Substitutions in a minibinder against secondary thiamine-phosphate synthase enzyme

This site on secondary thiamine-phosphate synthase enzyme poses a problem of mixed chemistry. Its loops present valine, proline and tryptophan, with acidic side chains and arginines close by. A binder has to cover the nonpolar surfaces while leaving the charged groups either a partner or access to water.

Target sequence: MIFKQKEITVKAPKRGFFVITDEILSSIDISDINVGMMNLFLKHTSASLTINENVSPDVRVDMENISNNLIPDGYIYEHSLEGKDDMPAHFKSSMFGVSLNIPITNGRLNLGTWQGIYLNEHRDYPTGRNIVITVYGQ

The starting minibinder, 87 residues long: MSKRERVRANYERLMELLKQLGKRGEPFMRRFKGVYEEIMRDGATPRVLDLIVRYSRELHELAYKLDKALYRQLKRTLFALLDVLNE

Predicted complex (target, then binder):
Amino acid sequence: MIFKQKEITVKAPKRGFFVITDEILSSIDISDINVGMMNLFLKHTSASLTINENVSPDVRVDMENISNNLIPDGYIYEHSLEGKDDMPAHFKSSMFGVSLNIPITNGRLNLGTWQGIYLNEHRDYPTGRNIVITVYGQ
Amino acid sequence: MSKRERVRANYERLMELLKQLGKRGEPFMRRFKGVYEEIMRDGATPRVLDLIVRYSRELHELAYKLDKALYRQLKRTLFALLDVLNE
């Protein structure tokens, strides 16, 4: 049984939804795992991780626009001292989630053709986002 | 039409669309030519499919900013190519 863990930092260029599959895969070697799992854990409360469509920027533009309509910056929140975007980011972090489990098969992530790993930056001023990558299998 | 003929048709359409990007399209023309030659020699391996997806993402980011009509044509052509390759 093989177990590996690494923590990386990824910074989105702006608020929005971004494909980070290549950043994840370049950080850790999974070629020695025939059948296993990759766990991703985002150590933040104002960003999220998802699996979604991996090519089309209009999908990612629409994801941002839809999420802003659902969780608007302009609503009056009890938690309001850290900017208009702060409480919406907390909600989106919980709504989309901060962890992913992805099967590993024959040394590769067993994703569908159209699936990519997203880092979703919900704050107006992006910061480095810390992701713990844990892989295991045989 | 055979799978090989459909792959070729989508590849040729892709090359025509990339020409419309001028100099910005030239690196993609080289990349997709390399991928096409590999497919025709060895078939659509997992490595080749990963390259197509990566190159497609980079290309769509560029085209989306420059020309929405061309972006839509590129999207249709590349998705059709990937669909054929996954048959």

All structures and outcomes here are computed rather than measured, so real binding may differ. The binder meets the target through helices 3 and 4. Each design makes substitutions in the incumbent, the best binder so far, and is compared with it.

Binder N86, on helix 4, hydrogen-bonds to target T113. What does N86E do to the interaction? Nothing notable is predicted, and the starting design remains the incumbent. Glutamate keeps the hydrogen bond and also rests against T113, so the two side chains seem to do much the same job.

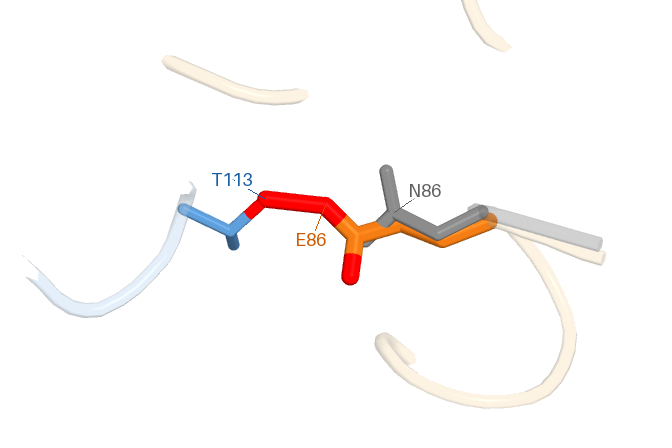
N86E beside target T113, with the old side chain in gray, the new one in orange and the target in blue. Here and below, any dashes link polar atoms that lie close in one sampled model; some don't hold up in repeat predictions, and the text doesn't count them.

On helix 3, binder R57 lies against target V19 and V55 and forms a salt bridge with D22. Is R57K likely to make the binder stickier? No, predicted binding is about level, and arginine stays. Lysine keeps only the V19 contact. Elsewhere, binder N86 loses its hydrogen bond, but binder H60 gains one to the target V55 backbone and binder K75 reaches target S56, which may offset the losses.

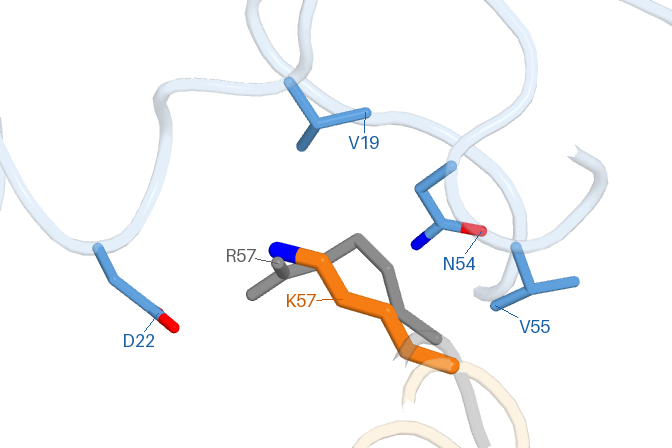
R57K with target V19, D22, N54 and V55.

Binder L82, on helix 4, leans on target W114. True or false: L82V would boost affinity. True, predicted affinity rises sharply, and this design becomes the incumbent. Valine touches target T113 as well as W114, and so does binder V53. Binder H60 gains a hydrogen bond to the target V55 backbone, although N86 loses its own. The shorter side chain probably lets both helices settle closer to the target.

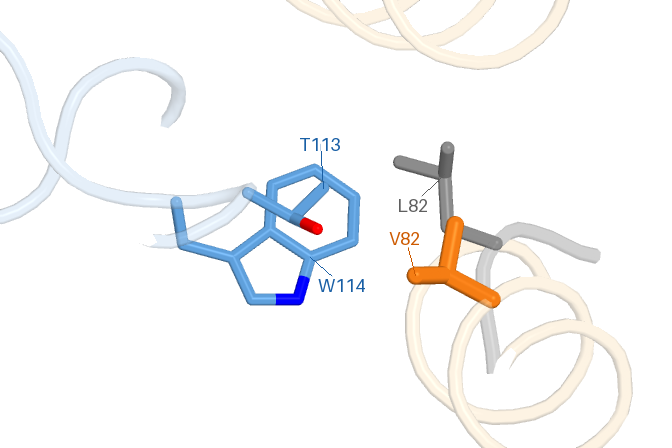
L82V with target T113 and W114.

Binder R54, on helix 3, only grazes target D22 in this incumbent. What does R54H do to the interaction? The modelled interaction holds, and the substitution is not kept. Histidine makes no lasting contact with the target, which suggests that this position contributes little.

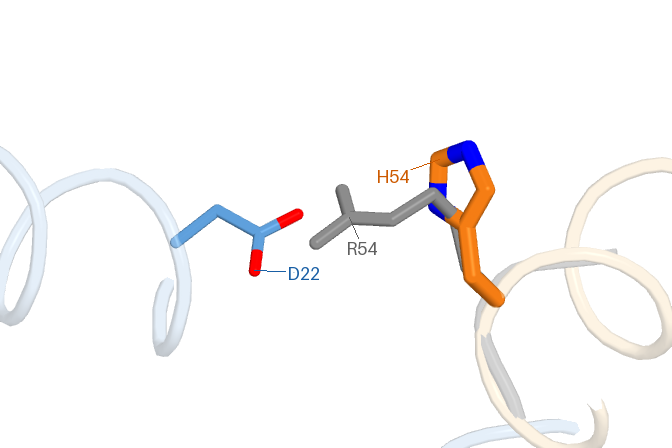
R54H with target D22.

Binder V53, on helix 3, sits against target T113 and W114. Is V53L likely to make the binder stickier? No, it is predicted to be less sticky, so valine stays. Leucine touches only W114. Binder S56 and H60 lose, respectively, their packing and hydrogen bond with target V55, and binder K75 leaves target S56. Binder R57 and N86 gain contacts, but the longer side chain appears to disturb a close fit.

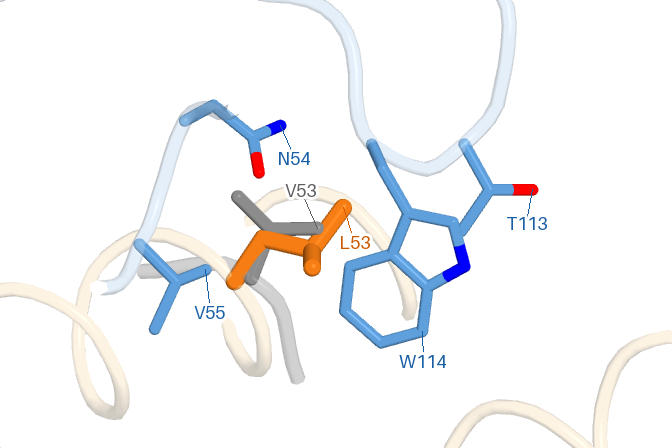
V53L with target N54, V55, T113 and W114.

Binder Y64, on helix 3, covers target P57 and D58. True or false: Y64K would boost affinity. False; predicted affinity falls steeply, and the incumbent stands. The binder cannot be placed reliably on the target, so there are no new contacts to interpret. Aromatic rings generally sit well against proline, and a flexible lysine may be a poor replacement for that flat surface.

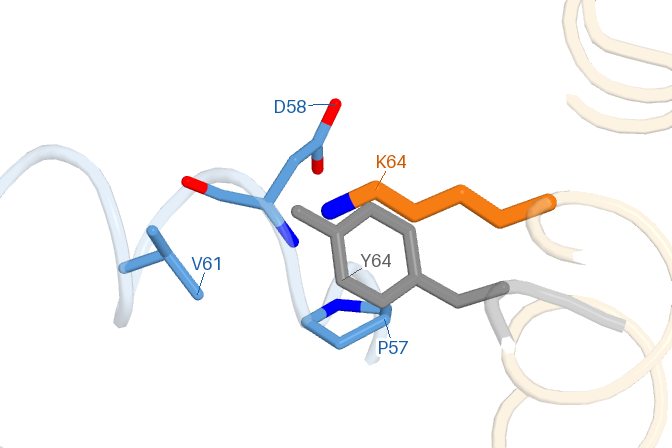
Y64K with target P57, D58 and V61.

Binder P46, on helix 3, rests against target R108. What does P46N do to the interaction? It is predicted to tighten it, and N46 joins V82 in the incumbent. Asparagine lies against the same arginine, while binder K75 loses contact with target S56. These contacts do not explain the gain.

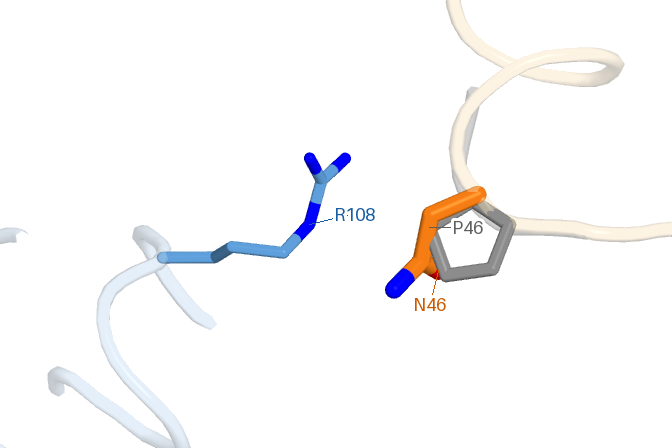
P46N with target R108.

On helix 3, binder R57 touches target V19 and hydrogen-bonds to its backbone, while binder H60 does the same with target V55 and also meets P57. Are R57F and H60W together likely to make the binder stickier? No, predicted binding is far weaker, and neither is kept. Both new rings meet V55, and the tryptophan reaches target W114, but the backbone hydrogen bonds disappear and binder S56 and F79 come off V55. The large rings may crowd this patch, though neither can be blamed alone.

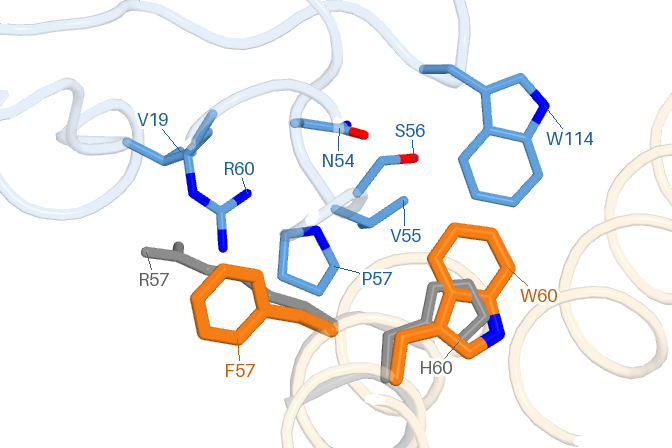
R57F and H60W with target V19, N54, V55, S56, P57, R60 and W114.

Binder H60 therefore still touches target V55 and P57 and bonds to the V55 backbone. True or false: H60F alone would boost affinity. True, computed affinity goes up, and F60 is carried forward. Phenylalanine contacts only V55, with no hydrogen bond. Binder S56 also leaves V55, and binder R57 loses its bond to the target V19 backbone. A nonpolar ring of moderate size may suit the valine well enough to outweigh these losses.

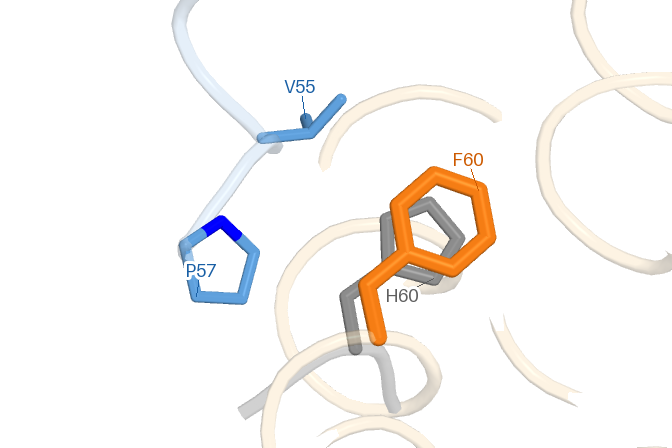
H60F with target V55 and P57.

Binder Q20, on helix 1, has no persistent target contact, and binder N86 now only brushes target T113. What do Q20K and N86E together do to the interaction? They tighten the modelled interaction, and both enter the incumbent. K20 still makes no lasting contact, whereas E86 hydrogen-bonds to T113. Restoring that bond could explain why N86E might help now after being neutral when asparagine already made it, but a contribution from Q20K cannot be excluded.

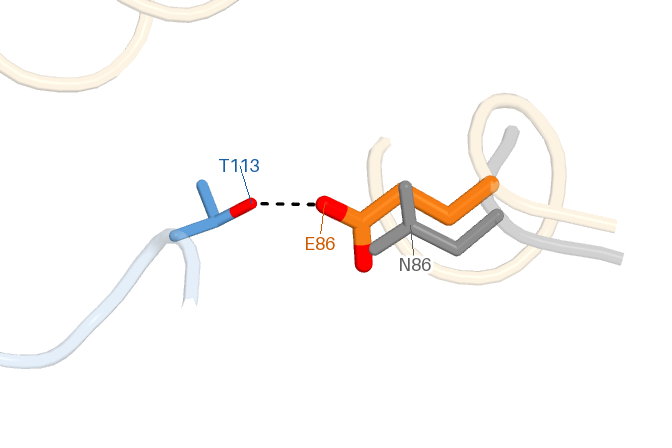
N86E with target T113.

With binder E86 hydrogen-bonded to target T113, is E86T likely to make the binder stickier? No, it is expected to be less sticky, and glutamate stays. Threonine scarcely reaches T113. This supports the idea that position 86 needs enough length to make the bond in the present arrangement.

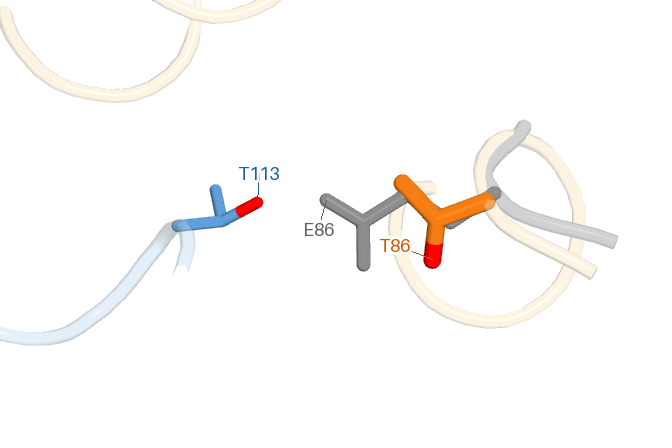
E86T with target T113.

Binder F79, on helix 4, spans target E53, V55 and W114. True or false: F79L would boost affinity. False; predicted affinity goes down, and the incumbent is unchanged. Leucine retains only W114. Binder R57 trades its salt bridge with target D22 for a bond to the V19 backbone, and binder K75 meets target S56. Leucine probably lacks the breadth to cover the whole patch.

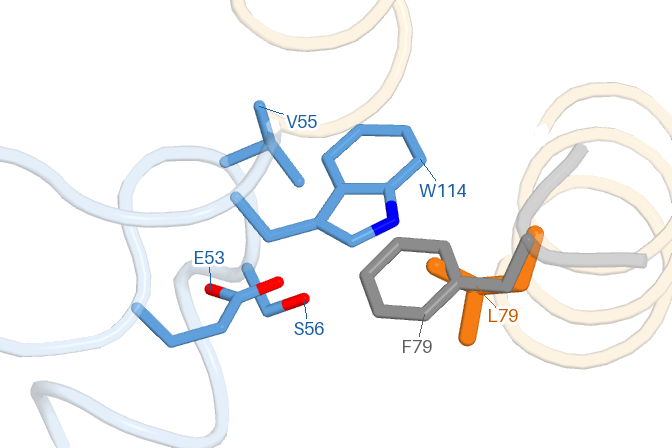
F79L with target E53, V55, S56 and W114.

Binder Y64 still lies over target P57 and D58. What does Y64K do to the interaction in the current incumbent? It is predicted to loosen it greatly, so tyrosine stays. This time lysine is modelled against the same residues, and binder K75 gains contact with target S56. The contacts alone do not explain the loss, but the repeated result suggests that the ring matters more than a positive charge near D58.

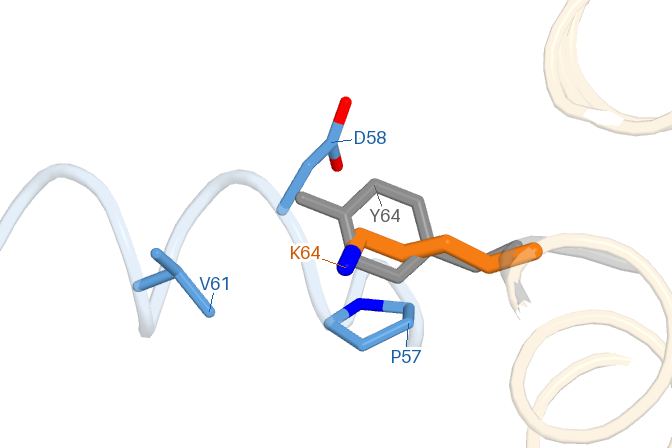
Y64K with target P57, D58 and V61.

Binder N46 touches target R108, while binder T77, on helix 4, has no regular target partner. Are N46P and T77V together likely to make the binder stickier? No, predicted binding weakens, and both are dropped. Proline still touches R108, and valine finds no steady partner. Undoing the earlier gain at position 46 is a plausible cause, although T77V is not tested alone.

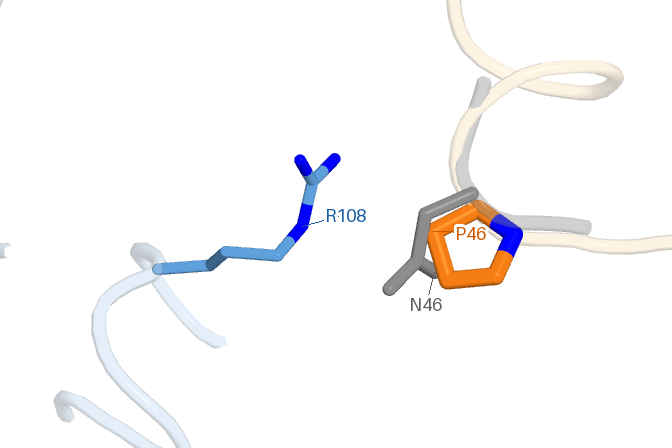
N46P with target R108.

The ring of binder F79 contacts target E53, V55 and W114. True or false: F79W would boost affinity. False; computed affinity declines, and phenylalanine remains. Tryptophan touches the same residues, so lost partners cannot account for the result. Its larger ring may fit the space less comfortably.

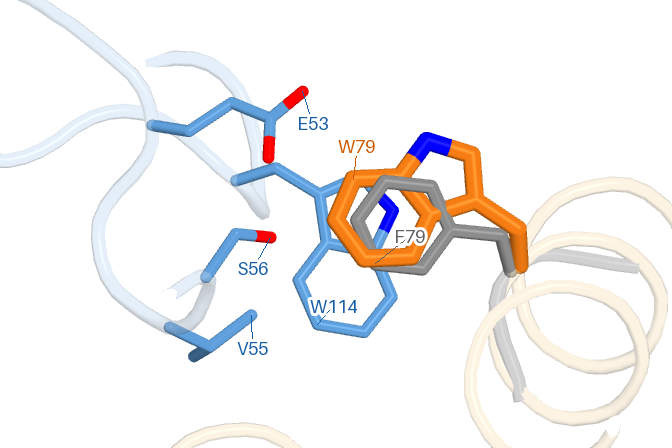
F79W with target E53, V55, S56 and W114.

Starting again from binder F79 against target E53, V55 and W114, what does F79I do to the interaction? It loosens the predicted interaction and is set aside. As with leucine, only the W114 contact survives, and binder R57 loses its salt bridge to target D22. Being hydrophobic is apparently insufficient without the shape and reach of phenylalanine.

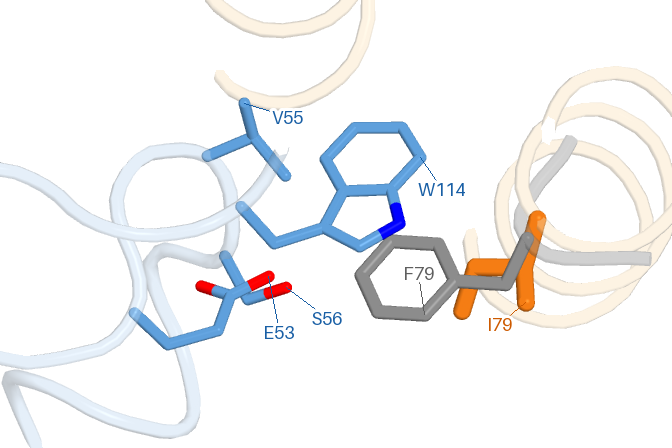
F79I with target E53, V55, S56 and W114.

Binder E61, on helix 3, forms a salt bridge with target R60. Binder Y71, on helix 4, lies against target P57 and D58 and hydrogen-bonds to D58. Are E61D and Y71R together likely to make the binder stickier? No, it is predicted to be far less sticky, and the incumbent stands. Aspartate only skims target P57 and R60. Arginine forms a salt bridge with D58 but loses the ring's packing, while binder R57 gains contact with target N54 and a bond to its backbone. The shortened acid, the missing ring or both could be responsible.

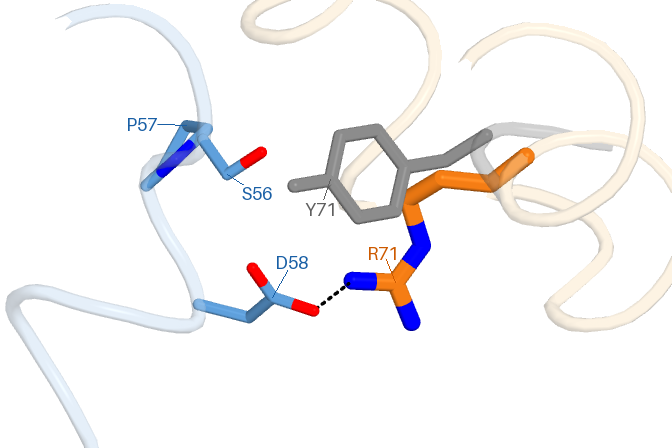
Y71R with target S56, P57 and D58.

Binder Y71 thus still covers target P57 and D58 and bonds to the latter. True or false: Y71W would boost affinity. False; expected affinity drops, and tyrosine is retained. Tryptophan covers the same residues, and both it and binder K75 reach target S56, but the hydrogen bond to D58 is gone. The tyrosine hydroxyl is probably worth more here than extra ring surface.

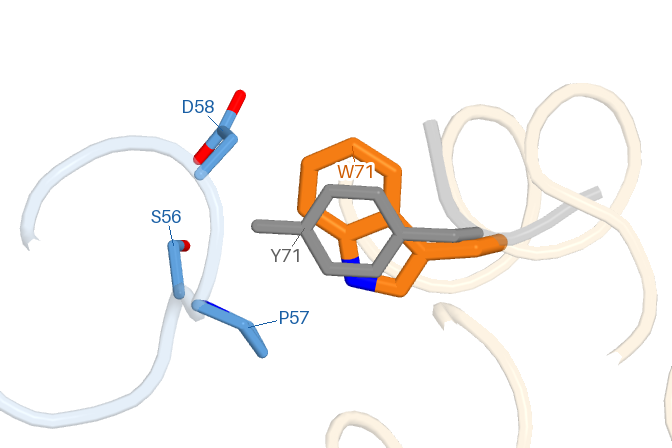
Y71W with target S56, P57 and D58.

Binder F79 meets the target's acidic E53 as well as V55 and W114. What does the polar substitution F79Q do to the interaction? It is predicted to loosen it, and phenylalanine stays. Glutamine touches only W114 and makes no hydrogen bond to E53. Like the other replacements, it seems to match this patch less well than a phenyl ring.

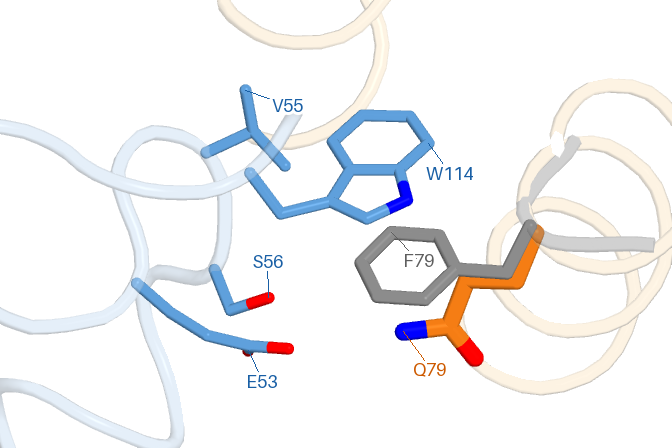
F79Q with target E53, V55, S56 and W114.

The best design overall carries Q20K, P46N, H60F, L82V and N86E. It is predicted to bind far better than the start, and its interface is modelled with confidence.

Its sequence: MSKRERVRANYERLMELLKKLGKRGEPFMRRFKGVYEEIMRDGATNRVLDLIVRYSRELFELAYKLDKALYRQLKRTLFALVDVLEE

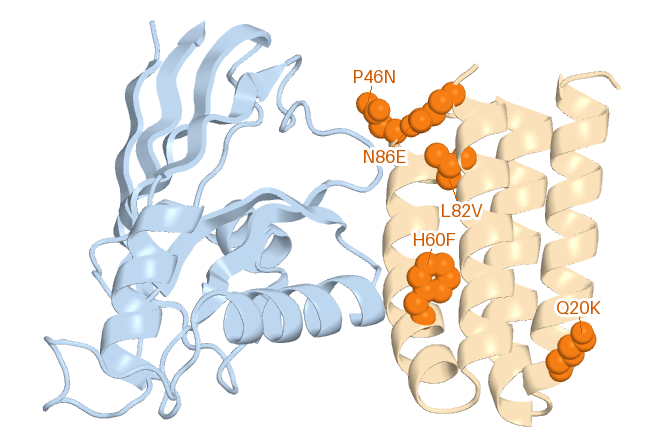
The whole final complex, with the target in pale blue, the binder in pale orange and the side chains that differ from the start as orange spheres.

The predictions favor a binder that covers target V55, T113 and W114 with nonpolar side chains of closely matched size. That means valine at binder positions 53 and 82, where leucine fares worse, and phenylalanine at 60 and 79. Over target P57 and D58 they favor tyrosine at binder positions 64 and 71, the latter also supplying a hydrogen bond.

Around this center, the favored design places binder N46 and D50 against target R108 and binder E86 within bonding reach of target T113. Salt bridges also join binder R57 to target D22, binder E61 to target R60 and binder K75 to target E53, though their individual worth is not established. Histidine at binder position 54 and lysine at 57 appear tolerated. The predictions argue against lysine at 64, tryptophan at 71, and aliphatic, polar or larger replacements for F79, as well as the pairs R57F with H60W and E61D with Y71R.